# Shaping a minibinder against a DUF3870 protein

The target is a DUF3870 domain-containing protein from Sporomusaceae, and the sequence used here may be a single domain of it.

Target sequence: MVDENIVLFSGYAKLPSGTVSAEVYKVMALVVLIDIRTGTIIEADCTLSTRLSERFVLAMLVGKNIQNDNIALIEQINLQYQGAAKKAIINALRIISAKYSLYLQERQKMS

Its binding site combines strands, which offer backbone groups for hydrogen bonding, with helices that carry both nonpolar and charged side chains. The binder is a 73-residue miniprotein that meets this surface with two helices joined by a loop.

Starting binder sequence: GLSKKEQIEQATKKFEENMKEYSDKIAEYIEMAKKVPKGDKIQQQLIKNAIEDNIELKILTTRRFLYDLKEIL

In silico complex, binder last:
């Protein structure tokens, strides 16, 4: 059993049509493990065409705060991810951030 | 600050914008599912997950809107 404070969040977003992986990955998945005590992203994974692209995205996310660093992360992806999946990564990240914020709100109501 | 009327208008506008965004994405994914071969189980499941994400966001956004209105009123 994993630490109860580590929670998995996922976001799914559309890739642009016509990419090399369009037939297999028309929707991209982004998955993160977050320490809900702090909002820190502990681990990340995603479904992109190459391991290099996946590692690059993961390196940008791990260690960052899903709430406090959200705007900065979106800006960094815009500047440093010059690939077809840029918008999908940003959209999936926004979904994860929204889910995380609402998860915390619901958990505190249960306490 | 903003008056209660202005706060309600701002919260309503944000709610309506978010709901429209999520609904538009759901409609887009439904159309996308029609174009993907039914035998492509991976893509069909990923599209279903994307639809479910936006449905969940609509539900949660509605709860947030009701909470915001209670705080204003």
């Amino acid at each position: 059993m994993v630490d109860e404070n580590i929670v998995l969040f996922s976001g799914y977003a559309k890739l642009p049509s016509g990419t090399v992986s369009a037939e297999v990955y028309k929707v991209m998945a982004l998955v993160v493990l977050i320490d809900i005590r702090t909002g820190t992203i502990i681990e990340a994974d995603c479904t992109l065409s190459t391991r290099l692209s996946e590692r690059f995205v993961l390196a940008m996310l791990v260690g960052k705060n899903i709430q406090n660093d959200n705007i900065a992360l979106i800006e960094q992806i815009n500047l440093q991810y010059q690939g077809a999946a840029k918008k999908a990564i940003i959209n999936a990240l926004r979904i994860i951030s929204a889910k995380y914020s609402l998860y915390l709100q619901e958990r505190q109501k249960m306490s | 600050g903003l008056s209660k009327k202005e706060q309600i208008e701002q919260a309503t506008k944000k709610f309506e914008e978010n709901m429209k965004e999520y609904s538009d994405k759901i409609a887009e994914y439904i159309e996308m599912a029609k174009k993907v071969p039914k035998g492509d189980k991976i893509q069909q499941q990923l599209i279903k997950n994307a639809i479910e994400d936006n449905i969940e966001l609509k539900i949660l956004t509605t709860r947030r809107f009701l909470y915001d209105l209670k705080e204003i009123l």

Every structure and binding effect described here is predicted by computation, and none has been measured.

At the start, binder helix 1 gathers E28, Y29 and M32 around target K14. On binder helix 2, Q43, L46 and N49 cover the region of target Y12, K26 and V27, and D53 spans target Y12, I95 and K99. Farther along, binder L57 and L60 rest on target I95 and L102.

Each step is made from the best design so far and compared with it. Substitutions always refer to the binder, and they are carried forward only when the modelled interaction gets stronger.

## Along helix 2 and its flanks

Step 1 makes D53H and L57Y, and the modelled interaction gets weaker. Binder D53 normally hydrogen-bonds to the backbone of target Y12 and forms a salt bridge with target K99, while both replaced residues lie against target I95. The variant has no reliable predicted placement. Losing the negative charge or crowding I95 with rings could be responsible, but the two substitutions cannot be separated.

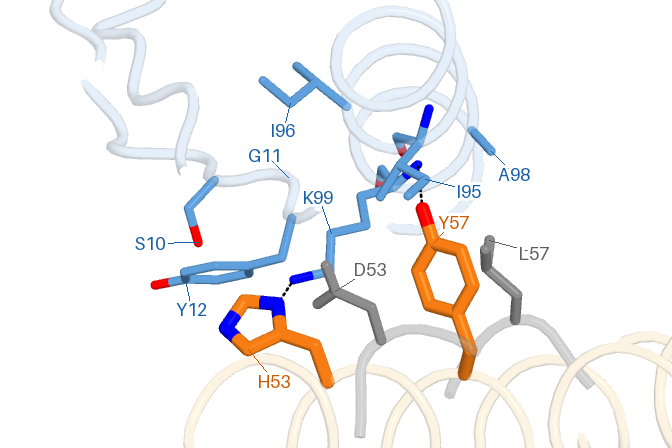
D53H and L57Y are shown near target S10, G11, Y12, I95, I96, A98 and K99, with old side chains gray, new ones orange and target residues blue. Each close-up shows one of several predicted models, with close polar atoms joined by dashes; the text counts only contacts that most of the models share.

Step 2, D24E with Y67N, leaves the modelled interaction about the same. Neither acid at binder position 24 keeps a steady contact, and asparagine at 67 only grazes target Q105, as tyrosine does. Both positions seem peripheral in this design.

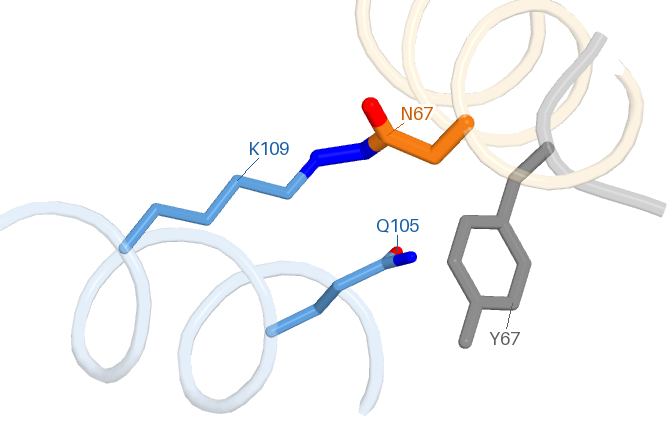
Y67N is shown beside target Q105 and K109.

With Q43Y and E56Q in step 3, the modelled interaction is again essentially unchanged. Binder Q43 lies against target K26 and hydrogen-bonds to the backbone of V27. Tyrosine bonds instead to the backbone of target Y25 and K26 and spreads over Y25, K26 and V27, while binder M32 loses contact with K26. These changes may offset one another. Binder position 56 only brushes target K99 in either form.

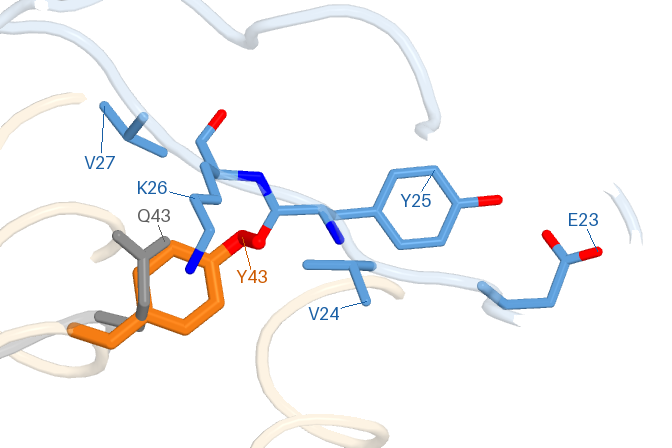
Q43Y appears with target E23, V24, Y25, K26 and V27.

Step 4 tries E56W alone, and the modelled interaction holds level. A faint contact with target K99 gives way to a faint one with L102, and binder L60 picks up target A98. A large ring generally helps when it is buried, and this one appears to find little surface to cover.

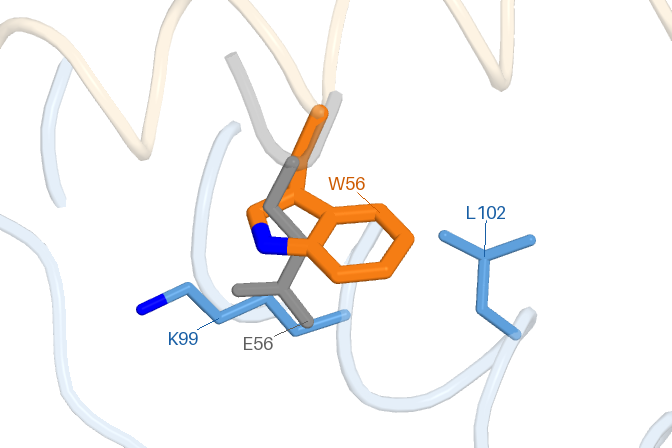
E56W is drawn with target K99 and L102.

I47Y, in step 5, weakens the modelled interaction. The isoleucine just reaches target V27, and with tyrosine the binder cannot be placed with confidence. Since this substitution comes alone, a reasonable inference is that the space beside V27 does not suit a long side chain with a polar tip. A light contact need not mean there is room to grow.

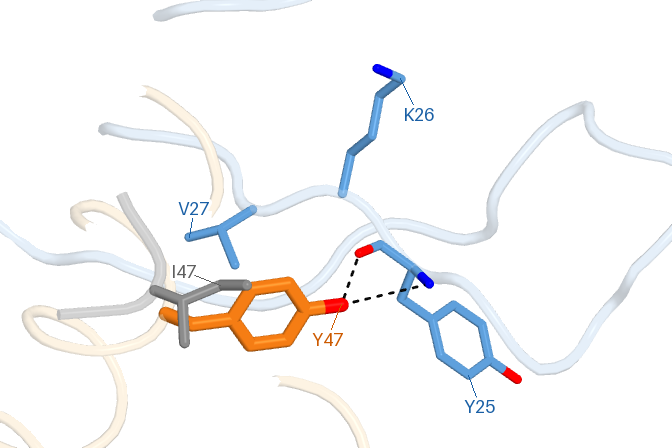
I47Y is shown next to target Y25, K26 and V27.

Step 6 introduces R64H, with no appreciable change in the modelled interaction. Histidine hydrogen-bonds to target Q105, which arginine only skims, and binder M32 loses its contact with target K26. Surface hydrogen bonds compete with water, which may explain why this one brings no advantage. The starting sequence remains the best design so far.

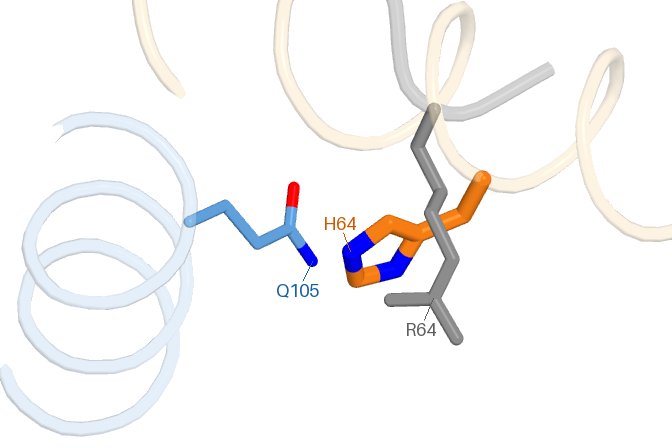
R64H is drawn beside target Q105.

## Around target K14, V27 and Y12

Step 7 combines E28M and I47V, and the modelled interaction gets stronger. Binder position 28 trades a salt bridge with target K14 for packing against the same residue, plausibly because lysine has a long hydrocarbon stem that suits methionine. Valine at 47, though smaller than isoleucine, settles against target V27. Binder P37 also gains contact with target Y25, while M32 loses target K26. The pattern suggests a small adjustment in how the binder sits, though neither substitution can be credited alone. Both are carried forward.

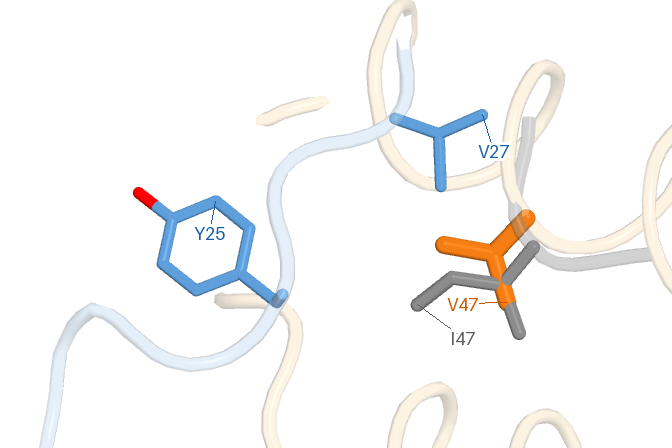
I47V appears with target Y25 and V27.

After D53Q and Y67S in step 8, the modelled interaction is much weaker. In the best design so far, binder D53 bonds to the backbone of target Y12, lies against Y12 and K99, and pairs its charge with K99. Binder Y67 now rests on target K109. The variant yields no dependable arrangement of the complex. Disturbing two separate points along helix 2 may be too costly, but the share of each is unknown.

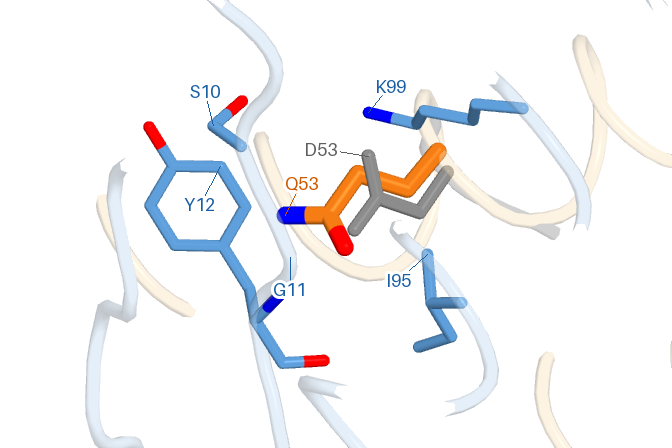
D53Q is laid onto the earlier design's pose, with target S10, G11, Y12, I95 and K99.

## The loop and the two ends of helix 2

Step 9 makes P37V in the binder loop, which weakens the modelled interaction. Proline sits against target Y25, whereas valine only brushes V24. Binder V36 and Q43 also lose their contacts with Y25, although binder K35 gains one. Proline restricts the backbone, so it probably helps hold the loop in a shape that fits this tyrosine.

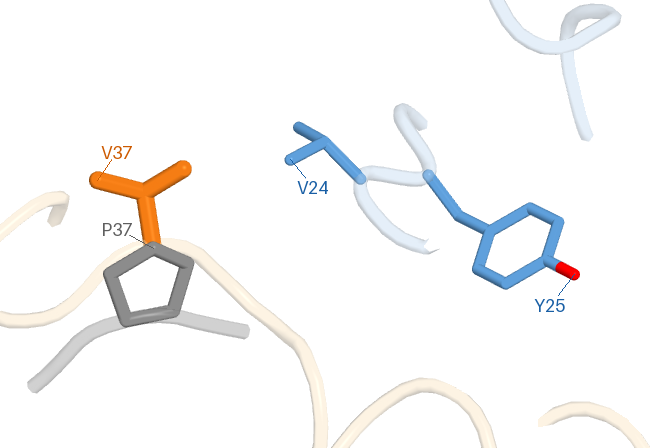
P37V is shown beside target V24 and Y25.

Y67S returns with E71D in step 10, and the modelled interaction stays about where it is. Serine keeps the contact with target K109 and adds a hydrogen bond to it. Aspartate forms a salt bridge with the same lysine, where binder E71 has no steady partner. These polar contacts may simply make up for the missing ring, and the pair is not kept.

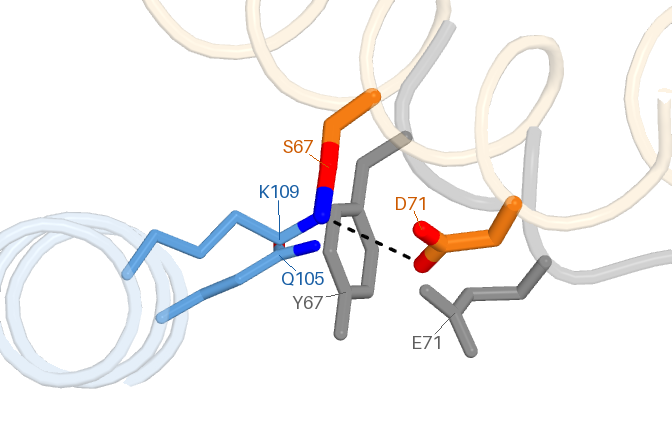
Y67S and E71D are drawn with target Q105 and K109.

Step 11 pairs Q43R with E56W, and the modelled interaction becomes far weaker. Binder Q43 lies against target Y25 and K26 and bonds to the V27 backbone, while E56 hardly reaches target K99. No trustworthy placement emerges for the variant. Because E56W alone is neutral in the starting design, suspicion falls on the arginine, which would bring a positive charge close to target K26 and might lose the backbone bond.

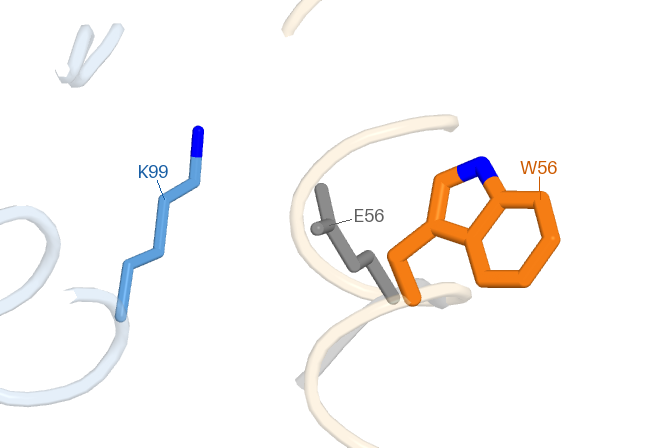
E56W is laid onto the earlier design's pose beside target K99.

D40T and E56K, in step 12, also weaken the modelled interaction greatly. Binder D40 only skims target Y25 and K26, as E56 does target K99, and the variant's position is uncertain, so direct contacts do not explain the size of the loss. Longer-range electrostatics might, since the pair removes acids near target lysines and adds a positive charge.

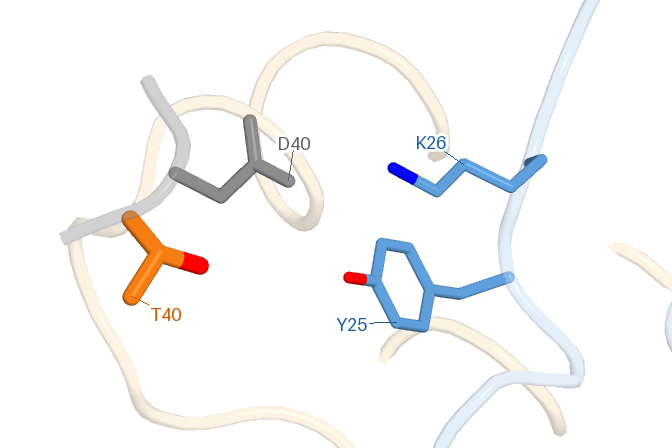
D40T is laid onto the earlier design's pose near target Y25 and K26.

## Helix 1 and the middle of helix 2

In step 13, M32L and V47R give a weaker modelled interaction. Binder M32 lies against target K14 and Y25, and V47 against target V27. The variant cannot be positioned reliably. Arginine is a poor chemical match for valine, and the result agrees with I47Y in suggesting that position 47 prefers a compact nonpolar residue. The branched leucine at 32 may also contribute.

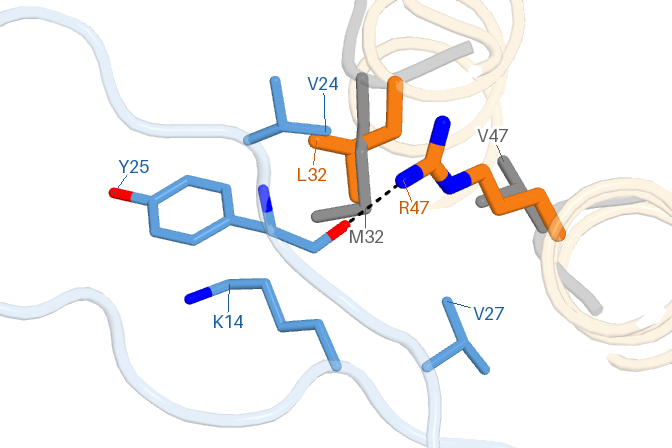
M32L and V47R appear with target K14, V24, Y25 and V27.

Step 14 brings K25G together with D53Q, and the modelled interaction strengthens. Glutamine keeps the hydrogen bond to the target Y12 backbone and the contact with that residue, but leaves target K99, salt bridge included, and lies against I95. Binder position 25 has no steady target contact before or after, while binder Y29 shifts its packing from target K14 to V27. Both substitutions are carried forward.

D53Q is also part of the much weaker prediction in step 8, made from the same parent, so the accompanying substitution matters. Glycine might let helix 1 settle differently, but the contacts do not establish this.

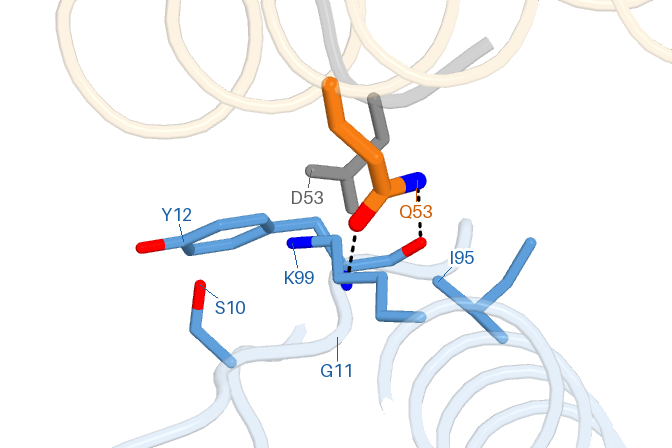
D53Q is shown among target S10, G11, Y12, I95 and K99.

I30T alone, in step 15, makes the modelled interaction stronger still. Neither residue at binder position 30 keeps a contact with the target, so the effect appears indirect. Binder Y29 regains its packing against target K14, and binder R64 now rests on target S101 and hydrogen-bonds to its backbone. The smaller side chain may alter how the binder's helices sit together and present their faces. T30 joins the best design so far.

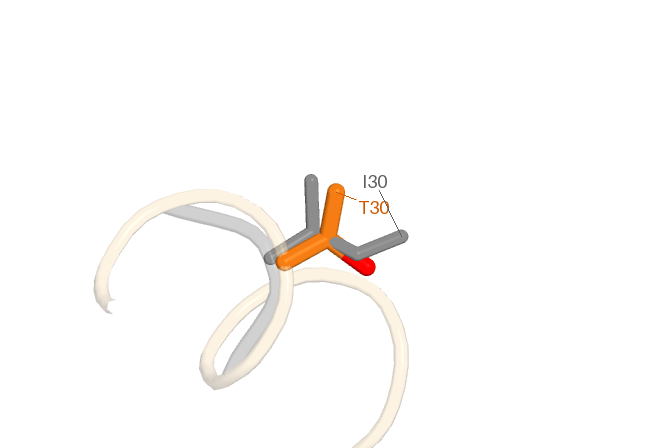
I30T is shown with no target residue close enough to be drawn.

Step 16 makes M28Q and Q53N, and the modelled interaction weakens. Glutamine at 28 hydrogen-bonds to target K14 in place of methionine's packing. Asparagine at 53 still touches target Y12, but loses the backbone bond and the I95 contact, and bonds to K99 instead.

Elsewhere, binder A50 gains target Y12, E56 forms a salt bridge with target K99, and L57 leans on that lysine. Against this, binder Y29 loses its bond to the target K14 backbone, L46 leaves target Y12, and R64 no longer lies against target S101. The lost backbone bonds may be worth more than the new side-chain contacts, though neither substitution is tested alone.

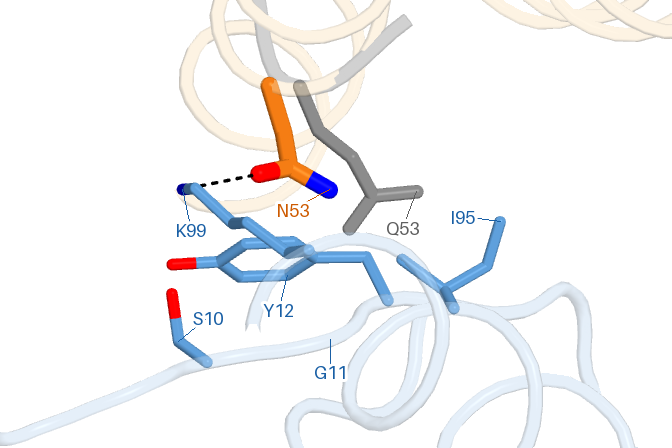
Q53N is drawn with target S10, G11, Y12, I95 and K99.

## Beside target K26 and K109

With Q43W and E71Q in step 17, the modelled interaction gets much weaker. Binder Q43 lies against target K26 and bonds to the V27 backbone, whereas E71 has no steady contact. The variant has no convincing bound arrangement, and position 43 is the likelier cause. Tyrosine is tolerated there in step 3, so a ring as such is probably not the problem. Tryptophan may be too broad, or unable to reach the backbone with its polar group.

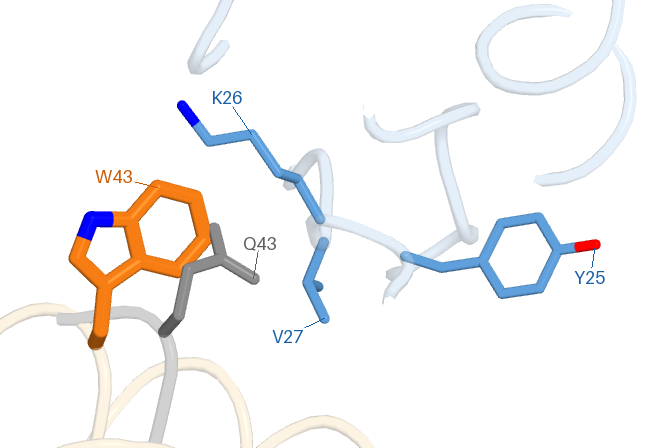
Q43W appears beside target Y25, K26 and V27.

Step 18, L66I with Y67S, makes little difference to the modelled interaction. Binder position 66 has no lasting target contact in either form. Tyrosine at 67 rests on target Q105 and K109, which serine only grazes, so this packing seems to contribute little.

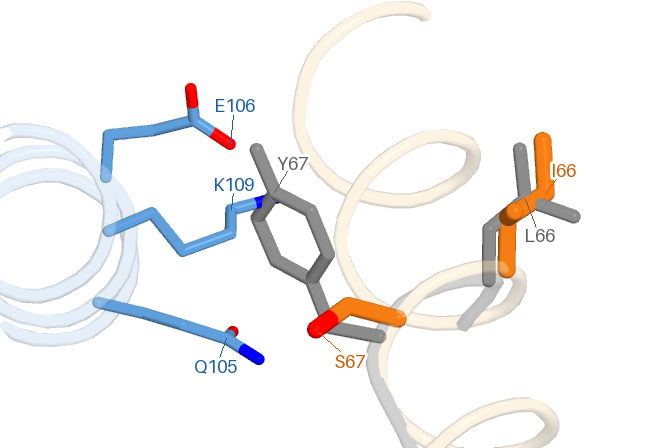
Y67S and L66I are shown with target Q105, E106 and K109.

## The interface as a whole

The best design overall comes from step 15 and carries K25G, E28M, I30T, I47V and D53Q. Its modelled interaction is far stronger than that of the starting design, and its interface is predicted with confidence.

Final binder sequence: GLSKKEQIEQATKKFEENMKEYSDGIAMYTEMAKKVPKGDKIQQQLVKNAIEQNIELKILTTRRFLYDLKEIL

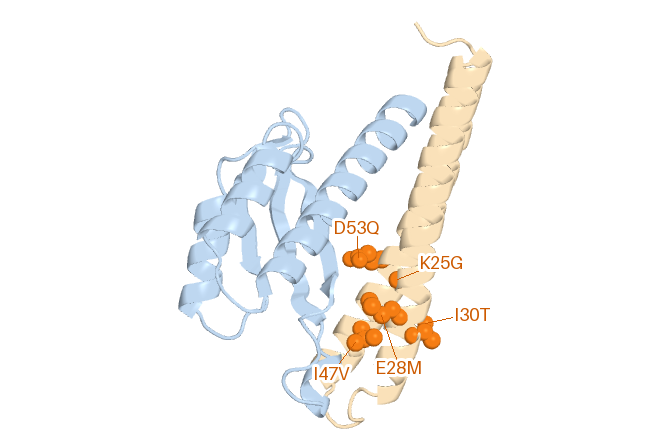
The whole final complex is shown with the target pale blue, the binder pale orange and the side chains that differ from the start as orange spheres.

The predictions favor a binder that hydrogen-bonds to the backbone of the target's strands: binder Y29 to target K14, Q43 to V27, and Q53 to Y12. Glutamine suits position 43, where tyrosine is also tolerated. Position 53 appears to need a polar side chain that keeps its backbone bond, with glutamine favored in the company of G25.

Around these bonds, the predictions favor well-fitted, mostly nonpolar packing. Flexible methionines at binder 28 and 32 lie along target K14, L46 and N49 cover target Y12, and compact V47 meets target V27. The loop retains P37 and sets V36 against target Y25, while leucines at 57 and 60 cover target I95 and L102. Binder R64 adds hydrogen bonds to target S101 and Q105, T30 seems to help from outside the interface, and positions 66, 67 and 71 are generally more permissive.

The predictions argue against long side chains at binder position 47 and against valine in place of the loop proline. With less certainty, because the evidence comes from paired substitutions, they also disfavor arginine or tryptophan at 43, histidine or asparagine at 53, and added positive charge near the lysines that line this site.